The target was a PepSY domain-containing protein from Algoriphagus.

Target sequence: MKTSIKLFTLILFTFLMACSSTDAEDPLDVFREIAYNSLTATEKSSLIGDWKEAEVGSWVDGYYLVSFATKDDSTLGPIRVVVDPVRGVVIEKLPRF

Starting antibody Fv, numbered sequentially along each chain: VH: EVQLVESGGGLVQPGGSLRLSCAASGFTDDDTYIHWVRQAPGKGLEWVARILPDLDIINYADSVKGRFTISADTSKNTAYLQMNSLRAEDTAVYYCARPKGFEYSYLLDYWGQGTLVTVSS VL: DIQMTQSPSSLSASVGDRVTITCRASQDIDYFLAWYQQKPGKAPKLLIYSASTLQSGVPSRFSGSGSGTDFTLTISSLQPEDFATYYCQQLLSTSRTFGQGTKVEIK

Structure prediction before any mutation:
């Protein structure tokens, strides 16, 4: 029963910190930025558009999947990064094609 | 030369405990997941657990949750699998495996030769 | 956990034969699938990832196909060194489950 309360507290604290320090228009931007900051210089240079345009979706086990379009998508597919929203870290980069 | 060496296997009674070690050598300073995969005699592969040591990110197969604990000592380049409450169905060769680096963490490129755990009365 | 079912469990084939092994996931895993080869007494060896991408150093007679729930490993012309057990593994969830294996034996 206490697990749900701790999760709510962490989410609320993270939300308050984001609102005080960043752009509040899209609450998913914090996860886009975490994923973006994990990319190499070569990966960043391959992106199409701004990192704020990345798609964010649900992943297994309560993680988020952040997907970046790249100039190489027709051969390699997008860059896909799995983020743990509770810890605020990248846990995995998925395989490209 | 890149190498993974498992140790700590042996004969143990049901309900007993063992700790396996996976010593890594020859890898660069790239941190990545270390996995345990087991294979019962004459049977297929079963994924057991993984750890990302620097961030202490850990995942377990349902079959071992609550009984097995994965850990790592980065100063020794060694991962551990503490196996408690052992059952006959835990009898297997235990492999450790890892990818080349975090960038390809979904791949198991390097494997050790395995260590045998036998759980028998 | 996602269940992976391979078919057949075993097969007999001759050198030069075309061999096809299938793998079915209990849920949609997109292209997140790998194939491994294991010879007796040896650790597994990665052959294919992302359903169809050959690992470096793997002969071109190996190919993989499929997406979603149904996947195929094909050996276009079986060689003596290809007699082994083959496993699929799903890469979608953190619980990296394997199929039960397909043993390829000499006829």
């Amino acid at each position: 029963m206490k697990t749900s309360i701790k999760l709510f507290t962490l989410i609320l604290f993270t939300f308050l910190m984001a609102c005080s320090s960043t752009d509040a228009e899209d609450p998913l931007d914090v996860f886009r930025e975490i994923a973006y900051n994990s990319l190499t210089a070569t990966e960043k240079s391959s992106l199409i558009g701004d990192w704020k345009e990345a798609e964010v979706g649900s992943w297994v086990d309560g993680y988020y999947l952040v997907s970046f379009a790249t100039k190489d998508d027709s051969t390699l597919g997008p860059i896909r990064v799995v983020v743990d929203p509770v810890r605020g870290v990248v846990i995995e980069k998925l395989p490209r094609f | 030369e890149v190498q993974l060496v498992e140790s700590g296997g042996g004969l143990v009674q049901p309900g007993g405990s063992l700790r396996l070690s996976c010593a890594a050598s020859g890898f660069t300073d790239d941190d990545t997941y270390i996995h345990w995969v087991r294979q019962a005699p004459g049977k297929g592969l079963e994924w057991v657990a993984r750890i990302l040591p620097d961030l202490d990110i850990i995942n377990y197969a349902d079959s071992v949750k609550g009984r097995f604990t994965i850990s790592a000592d980065t100063s020794k380049n060694t991962a551990y699998l503490q196996m408690n409450s052992l059952r006959a169905e835990d009898t297997a060769v235990y492999y450790c495996a890892r990818p080349k680096g975090f960038e390809y963490s979904y791949l198991l490129d390097y494997w050790g030769q395995g260590t045998l755990v036998t759980v028998s009365s | 956990d996602i269940q992976m079912t391979q078919s057949p469990s075993s097969l007999s084939a001759s050198v030069g034969d075309r061999v096809t092994i299938t793998c079915r996931a209990s849920q949609d895993i997109d292209y997140f699938l790998a194939w491994y080869q294991q010879k007796p007494g040896k650790a597994p060896k990665l052959l294919i990832y992302s359903a169809s991408t050959l690992q470096s150093g793997v002969p071109s007679r190996f190919s993989g196909s499929g997406s979603g729930t149904d996947f195929t490993l094909t050996i276009s012309s079986l060689q003596p060194e290809d007699f082994a057990t083959y496993y699929c593994q799903q890469l979608l969830s953190t619980s990296r489950t394997f199929g039960q294996g397909t043993k390829v034996e000499i006829k």

Every structure and binding effect described here was computed, not measured.

## Trial 1

The predicted outcome for heavy I57L with light T94P was a wash against the starting baseline, and neither was kept. In CDR-H2, leucine lay against target Ile91 as isoleucine had. In CDR-L3, proline traded threonine's hydrogen bond with target Asp61 for nonpolar contact with target Val60.

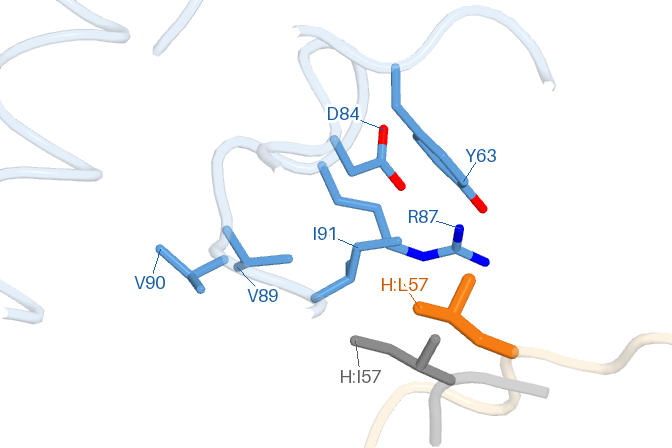
Heavy I57L near target Arg87, Val89 and Ile91, with the old side chain gray, the new one orange and target residues blue. Only one of the repeated predictions is pictured each time, with dashes for its possible hydrogen bonds; the text counts only contacts that most of the models share.

## Trial 2

Under heavy Y33F, predicted affinity went down. Heavy Tyr33, in CDR-H1, had hydrogen-bonded to the backbone of target Ile91, a strand residue. The variant could not be placed reliably, but phenylalanine lacks the hydroxyl, so losing that bond was a likely cause.

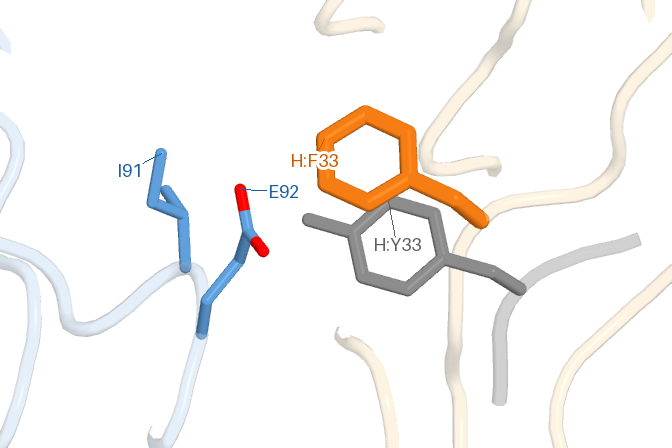
Heavy Y33F with target Ile91 and Glu92.

## Trial 3

Carrying heavy F102G, the binder was predicted to interact far more weakly than the baseline. The CDR-H3 phenylalanine had covered target Val90, Ile91 and Glu92. The variant's position was uncertain; glycine presumably left that stretch bare and loosened the loop.

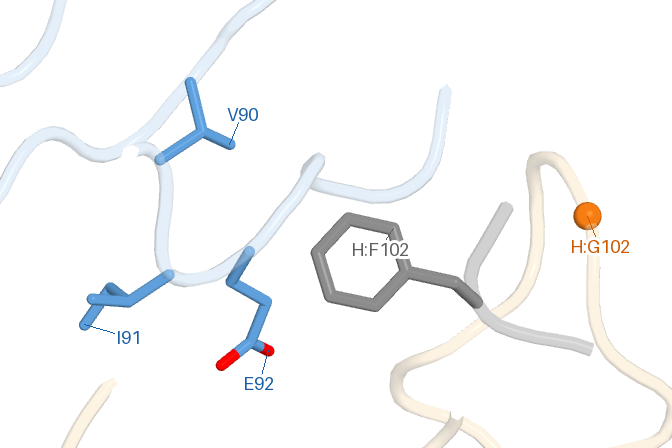
Heavy F102G overlaid on the earlier pose, with target Val90, Ile91 and Glu92.

## Trial 4

The computed outcome for heavy F102A was a large loss, again without a dependable pose. Alanine is less flexible than glycine, so flexibility alone seemed a poor explanation. In this version of the loop, a methyl group apparently could not replace the ring.

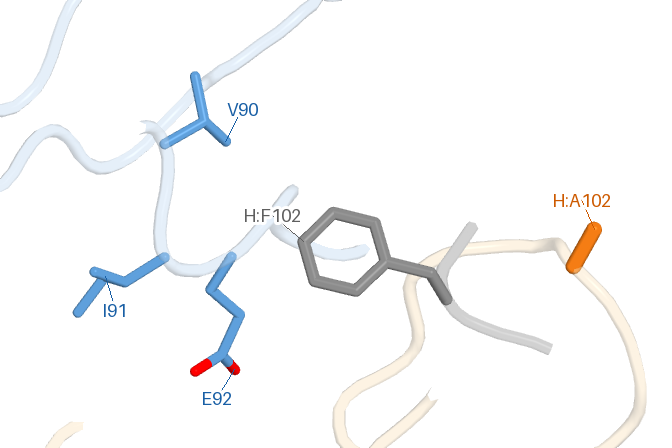
Heavy F102A overlaid on the earlier pose, with target Val90, Ile91 and Glu92.

## Trial 5

Under heavy Y33H with light L92S, modelled affinity fell sharply, and the binding mode was unresolved. The shorter histidine may not have reached the backbone of target Ile91, while serine offered little to replace leucine's hydrophobic contact with target Trp59. Either could have been responsible.

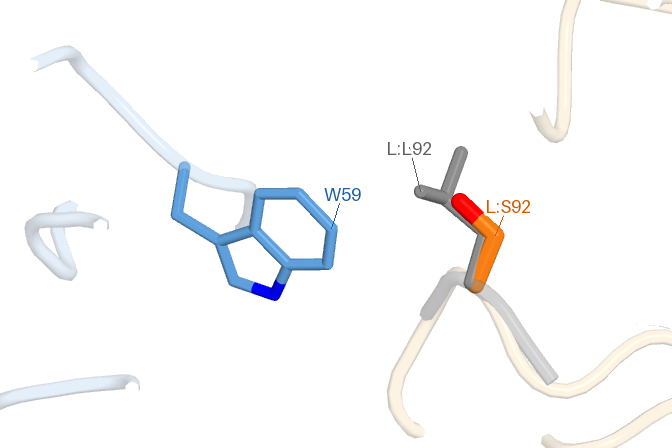
Light L92S overlaid on the earlier pose, with target Trp59.

## Trial 6

Carrying heavy F102Y and heavy Y106V, the binder formed a weaker predicted interaction than the baseline. The first added a hydroxyl to the ring over target Val90 to Glu92; the second removed a ring from target Leu94 and Pro95. No trustworthy pose emerged, and their effects could not be separated.

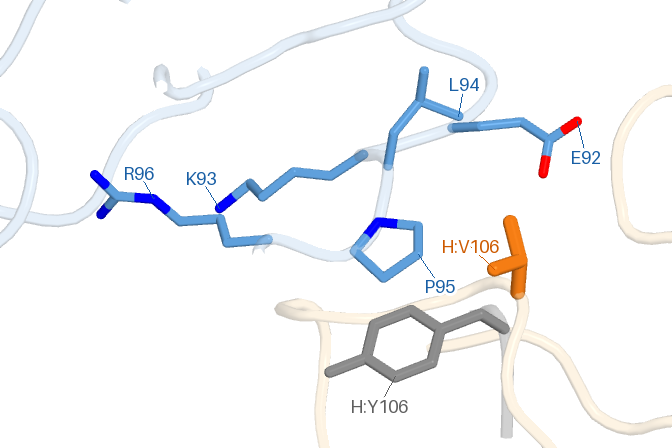
Heavy Y106V with target Glu92, Leu94 and Pro95.

## Trial 7

The predicted outcome for heavy Y33W was a gain, and it became the baseline. Tryptophan kept the hydrogen bond to the backbone of target Ile91, presumably through its indole NH, and also rested against that residue. A donor on a broader ring apparently suited the site, even though light Tyr31 and Phe32 lost their contacts with target Pro95.

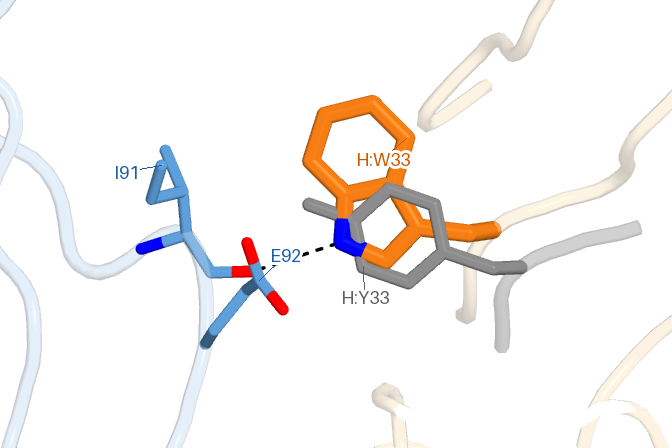
Heavy Y33W with target Ile91 and Glu92.

## Trial 8

Under heavy F102N with heavy Y104S, predicted affinity dropped steeply. Heavy Phe102 had spanned target Val90 to Lys93, whereas asparagine only grazed Lys93. Heavy Ser104 brushed target Lys93 and Pro95, where tyrosine had made no lasting contact.

Heavy Ser105 gained a hydrogen bond to the backbone of target Lys93, and light Phe32 reached target Arg80. These apparently could not offset losing the ring, the salt bridge from heavy Glu103 to target Lys93, and light Thr94's contact with target Tyr63.

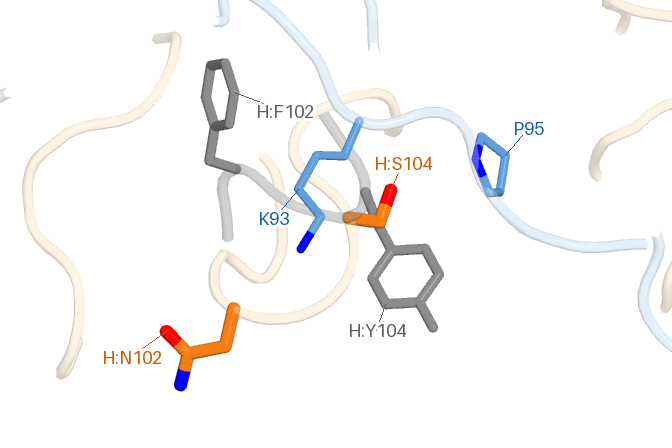
Heavy F102N and Y104S with target Lys93 and Pro95, the old binder overlaid on the new pose.

## Trial 9

Carrying light Y31A and light F32W in CDR-L1, the binder was expected to bind far more weakly than the baseline. Alanine gave up tyrosine's hydrogen bond to target Arg80 and its contact with target Phe97. Tryptophan kept phenylalanine's partners, target Trp59 and Leu94, and added Arg80 and Pro95. Those additions either failed to compensate or reflected crowding.

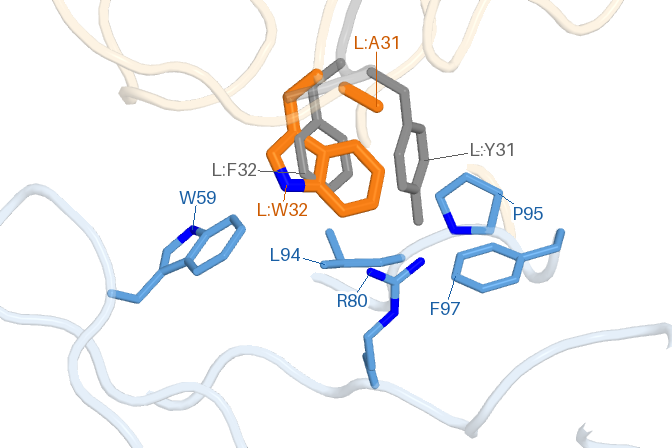
Light F32W and Y31A with target Trp59, Arg80, Leu94, Pro95 and Phe97.

## Trial 10

The computed outcome for heavy E103Q with light Y31W was a large loss. Glutamine turned a like-charge encounter with target Glu43 into a hydrogen bond, but forfeited the salt bridge to target Lys93. Tryptophan held neither of tyrosine's partners, target Arg80 and Phe97. Heavy Phe102 also slipped off target Glu92, and light Thr94 off target Tyr63, leaving no single clear cause.

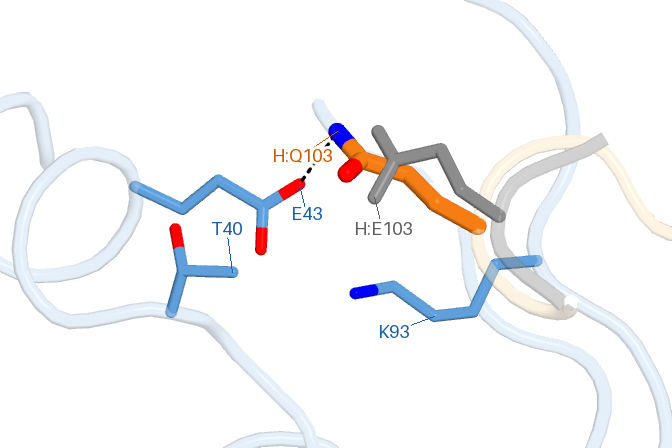
Heavy E103Q with target Thr40, Glu43 and Lys93.

## Trial 11

Under heavy Y104S alone, predicted affinity went down. The tyrosine had no persistent target contact, and serine only skimmed target Lys93. Light Tyr31 and Tyr49 gained contact with target Arg80 and Pro95, respectively, while light Thr94 left target Tyr63. The contacts did not explain the decline.

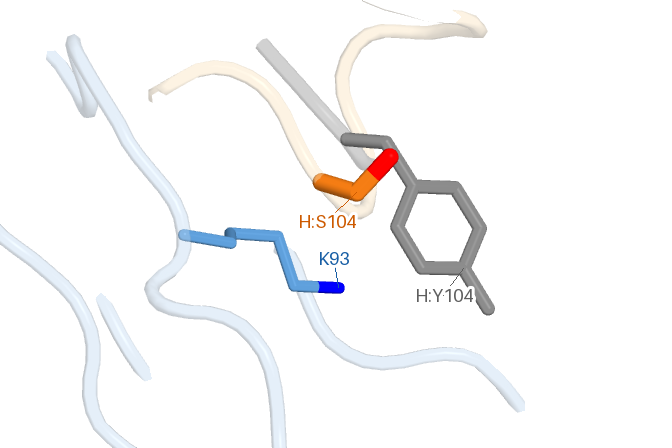
Heavy Y104S with target Lys93.

## Trial 12

Carrying heavy E103L and light F32W, the binder had a far weaker modelled interaction than the baseline, with no reliable placement. Leucine could not form glutamate's salt bridge to target Lys93, and tryptophan added bulk where phenylalanine had met target Trp59 and Leu94. Both variants with light Trp32 fared badly, though neither isolated it.

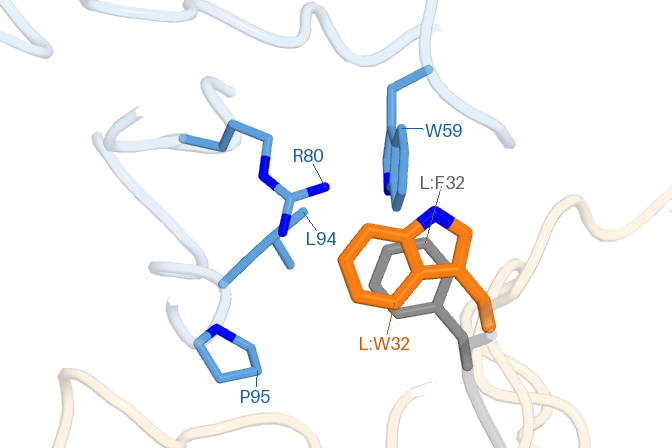
Light F32W with target Trp59, Arg80, Leu94 and Pro95.

## Trial 13

The predicted outcome for heavy Y106M with light R96P was a large loss, and the pose was uncertain. Methionine replaced a ring lying against target Glu92, Leu94 and Pro95. Proline removed the salt bridge from CDR-L3 to target Glu92 and may have distorted that loop, a plausible but unisolated cause.

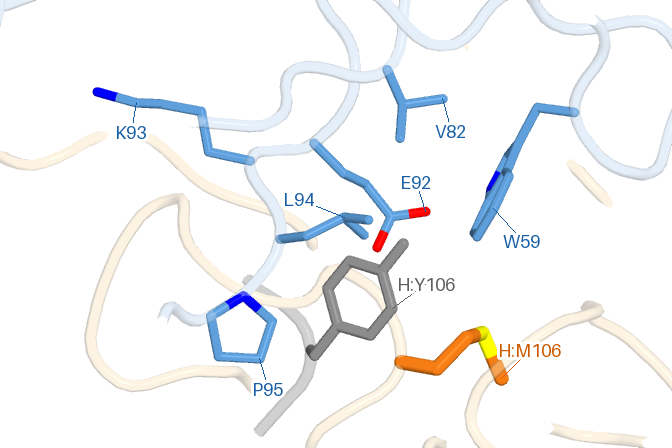
Heavy Y106M overlaid on the earlier pose, with target Glu92, Leu94 and Pro95.

## Trial 14

Under heavy Y106V with light F32L, predicted affinity went up, and both joined heavy Trp33 in the baseline. Valine retained target Glu92 and Pro95, leucine retained target Trp59, and both released target Leu94. Heavy Ser105 gained a hydrogen bond to the backbone of target Lys93, while light Tyr31 met target Arg80 and light Tyr49 met target Pro95.

Smaller side chains may have let their neighbors settle closer. Heavy Y106V had been part of a loss in trial 6, so its value possibly depended on the surrounding residues.

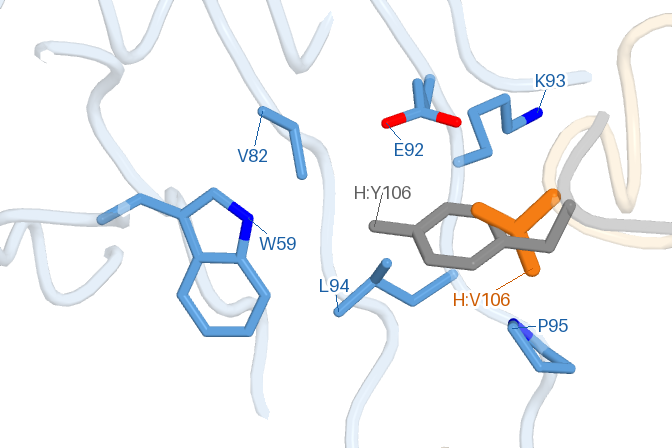
Heavy Y106V with target Glu92, Lys93, Leu94 and Pro95.

## Trial 15

Carrying heavy F102N and heavy Y104S, the binder formed a stronger predicted interaction than the baseline, and both were kept. Asparagine gave up the ring's coverage of target Val90 to Lys93 but hydrogen-bonded to Lys93 through its own backbone. Serine replaced a tyrosine that by then touched target Leu94 and Pro95; it kept Pro95 and bonded to the backbone of Lys93.

Heavy Ser105 added a backbone-to-backbone bond with target Lys93, light Ser50 reached target Phe97, and heavy Glu103 no longer sat close to target Glu43. The same pair had lost heavily in trial 8. The only sequence differences were heavy Val106 and light Leu32, which probably made room for CDR-H3 to lie along the target strand.

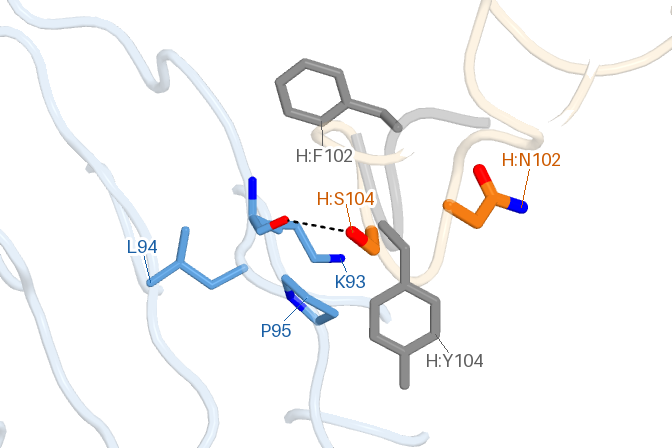
Heavy F102N and Y104S with target Lys93, Leu94 and Pro95, the old binder overlaid on the new pose.

## Final design

The best design combined heavy Y33W, F102N, Y104S and Y106V with light F32L. It was predicted to bind far better than the start, with moderate confidence in the interface.

Final sequence: VH: EVQLVESGGGLVQPGGSLRLSCAASGFTDDDTWIHWVRQAPGKGLEWVARILPDLDIINYADSVKGRFTISADTSKNTAYLQMNSLRAEDTAVYYCARPKGNESSVLLDYWGQGTLVTVSS VL: DIQMTQSPSSLSASVGDRVTITCRASQDIDYLLAWYQQKPGKAPKLLIYSASTLQSGVPSRFSGSGSGTDFTLTISSLQPEDFATYYCQQLLSTSRTFGQGTKVEIK

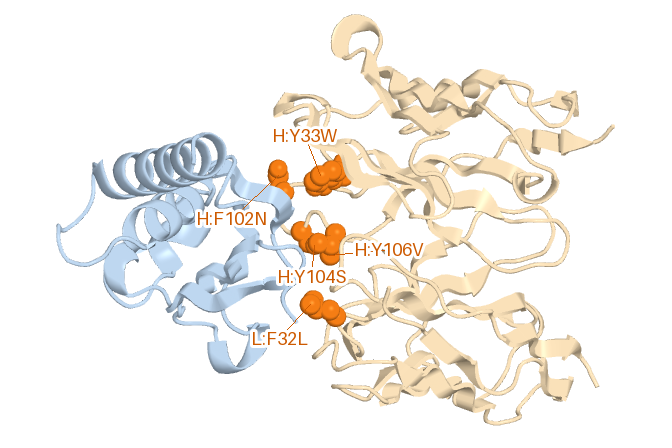
The final complex, with the target pale blue, the binder pale orange and side chains that differ from the start as orange spheres.

## What the target wanted

The predictions favored hydrogen bonds to the target backbone at Ile91 and Lys93. At heavy 33, a large aromatic donor did best: tryptophan beat tyrosine, which beat phenylalanine. At Lys93, they favored small polar residues, heavy Asn102, Ser104 and Ser105, but only with the compact hydrophobic heavy Val106 and light Leu32 in place. Without that pair, every variant that replaced heavy Phe102 lost ground.

Around this core, the best model paired heavy Arg50 and light Arg96 with target Glu92, light Asp30 with target Arg80, and light Thr94 with target Asp61. Aliphatic side chains covered target Val89 and Ile91 (heavy Leu55 and Ile57) and target Trp59 (light Leu32 and Leu92). Light Tyr31 spanned target Arg80, Pro95 and Phe97.

The predictions argued against removing the donor at heavy 33. More tentatively, since these changes were only tried in pairs, they disfavored tryptophan at light 32, replacing light Tyr31, Leu92 or Arg96, and neutralizing heavy Glu103 while it bridged to target Lys93.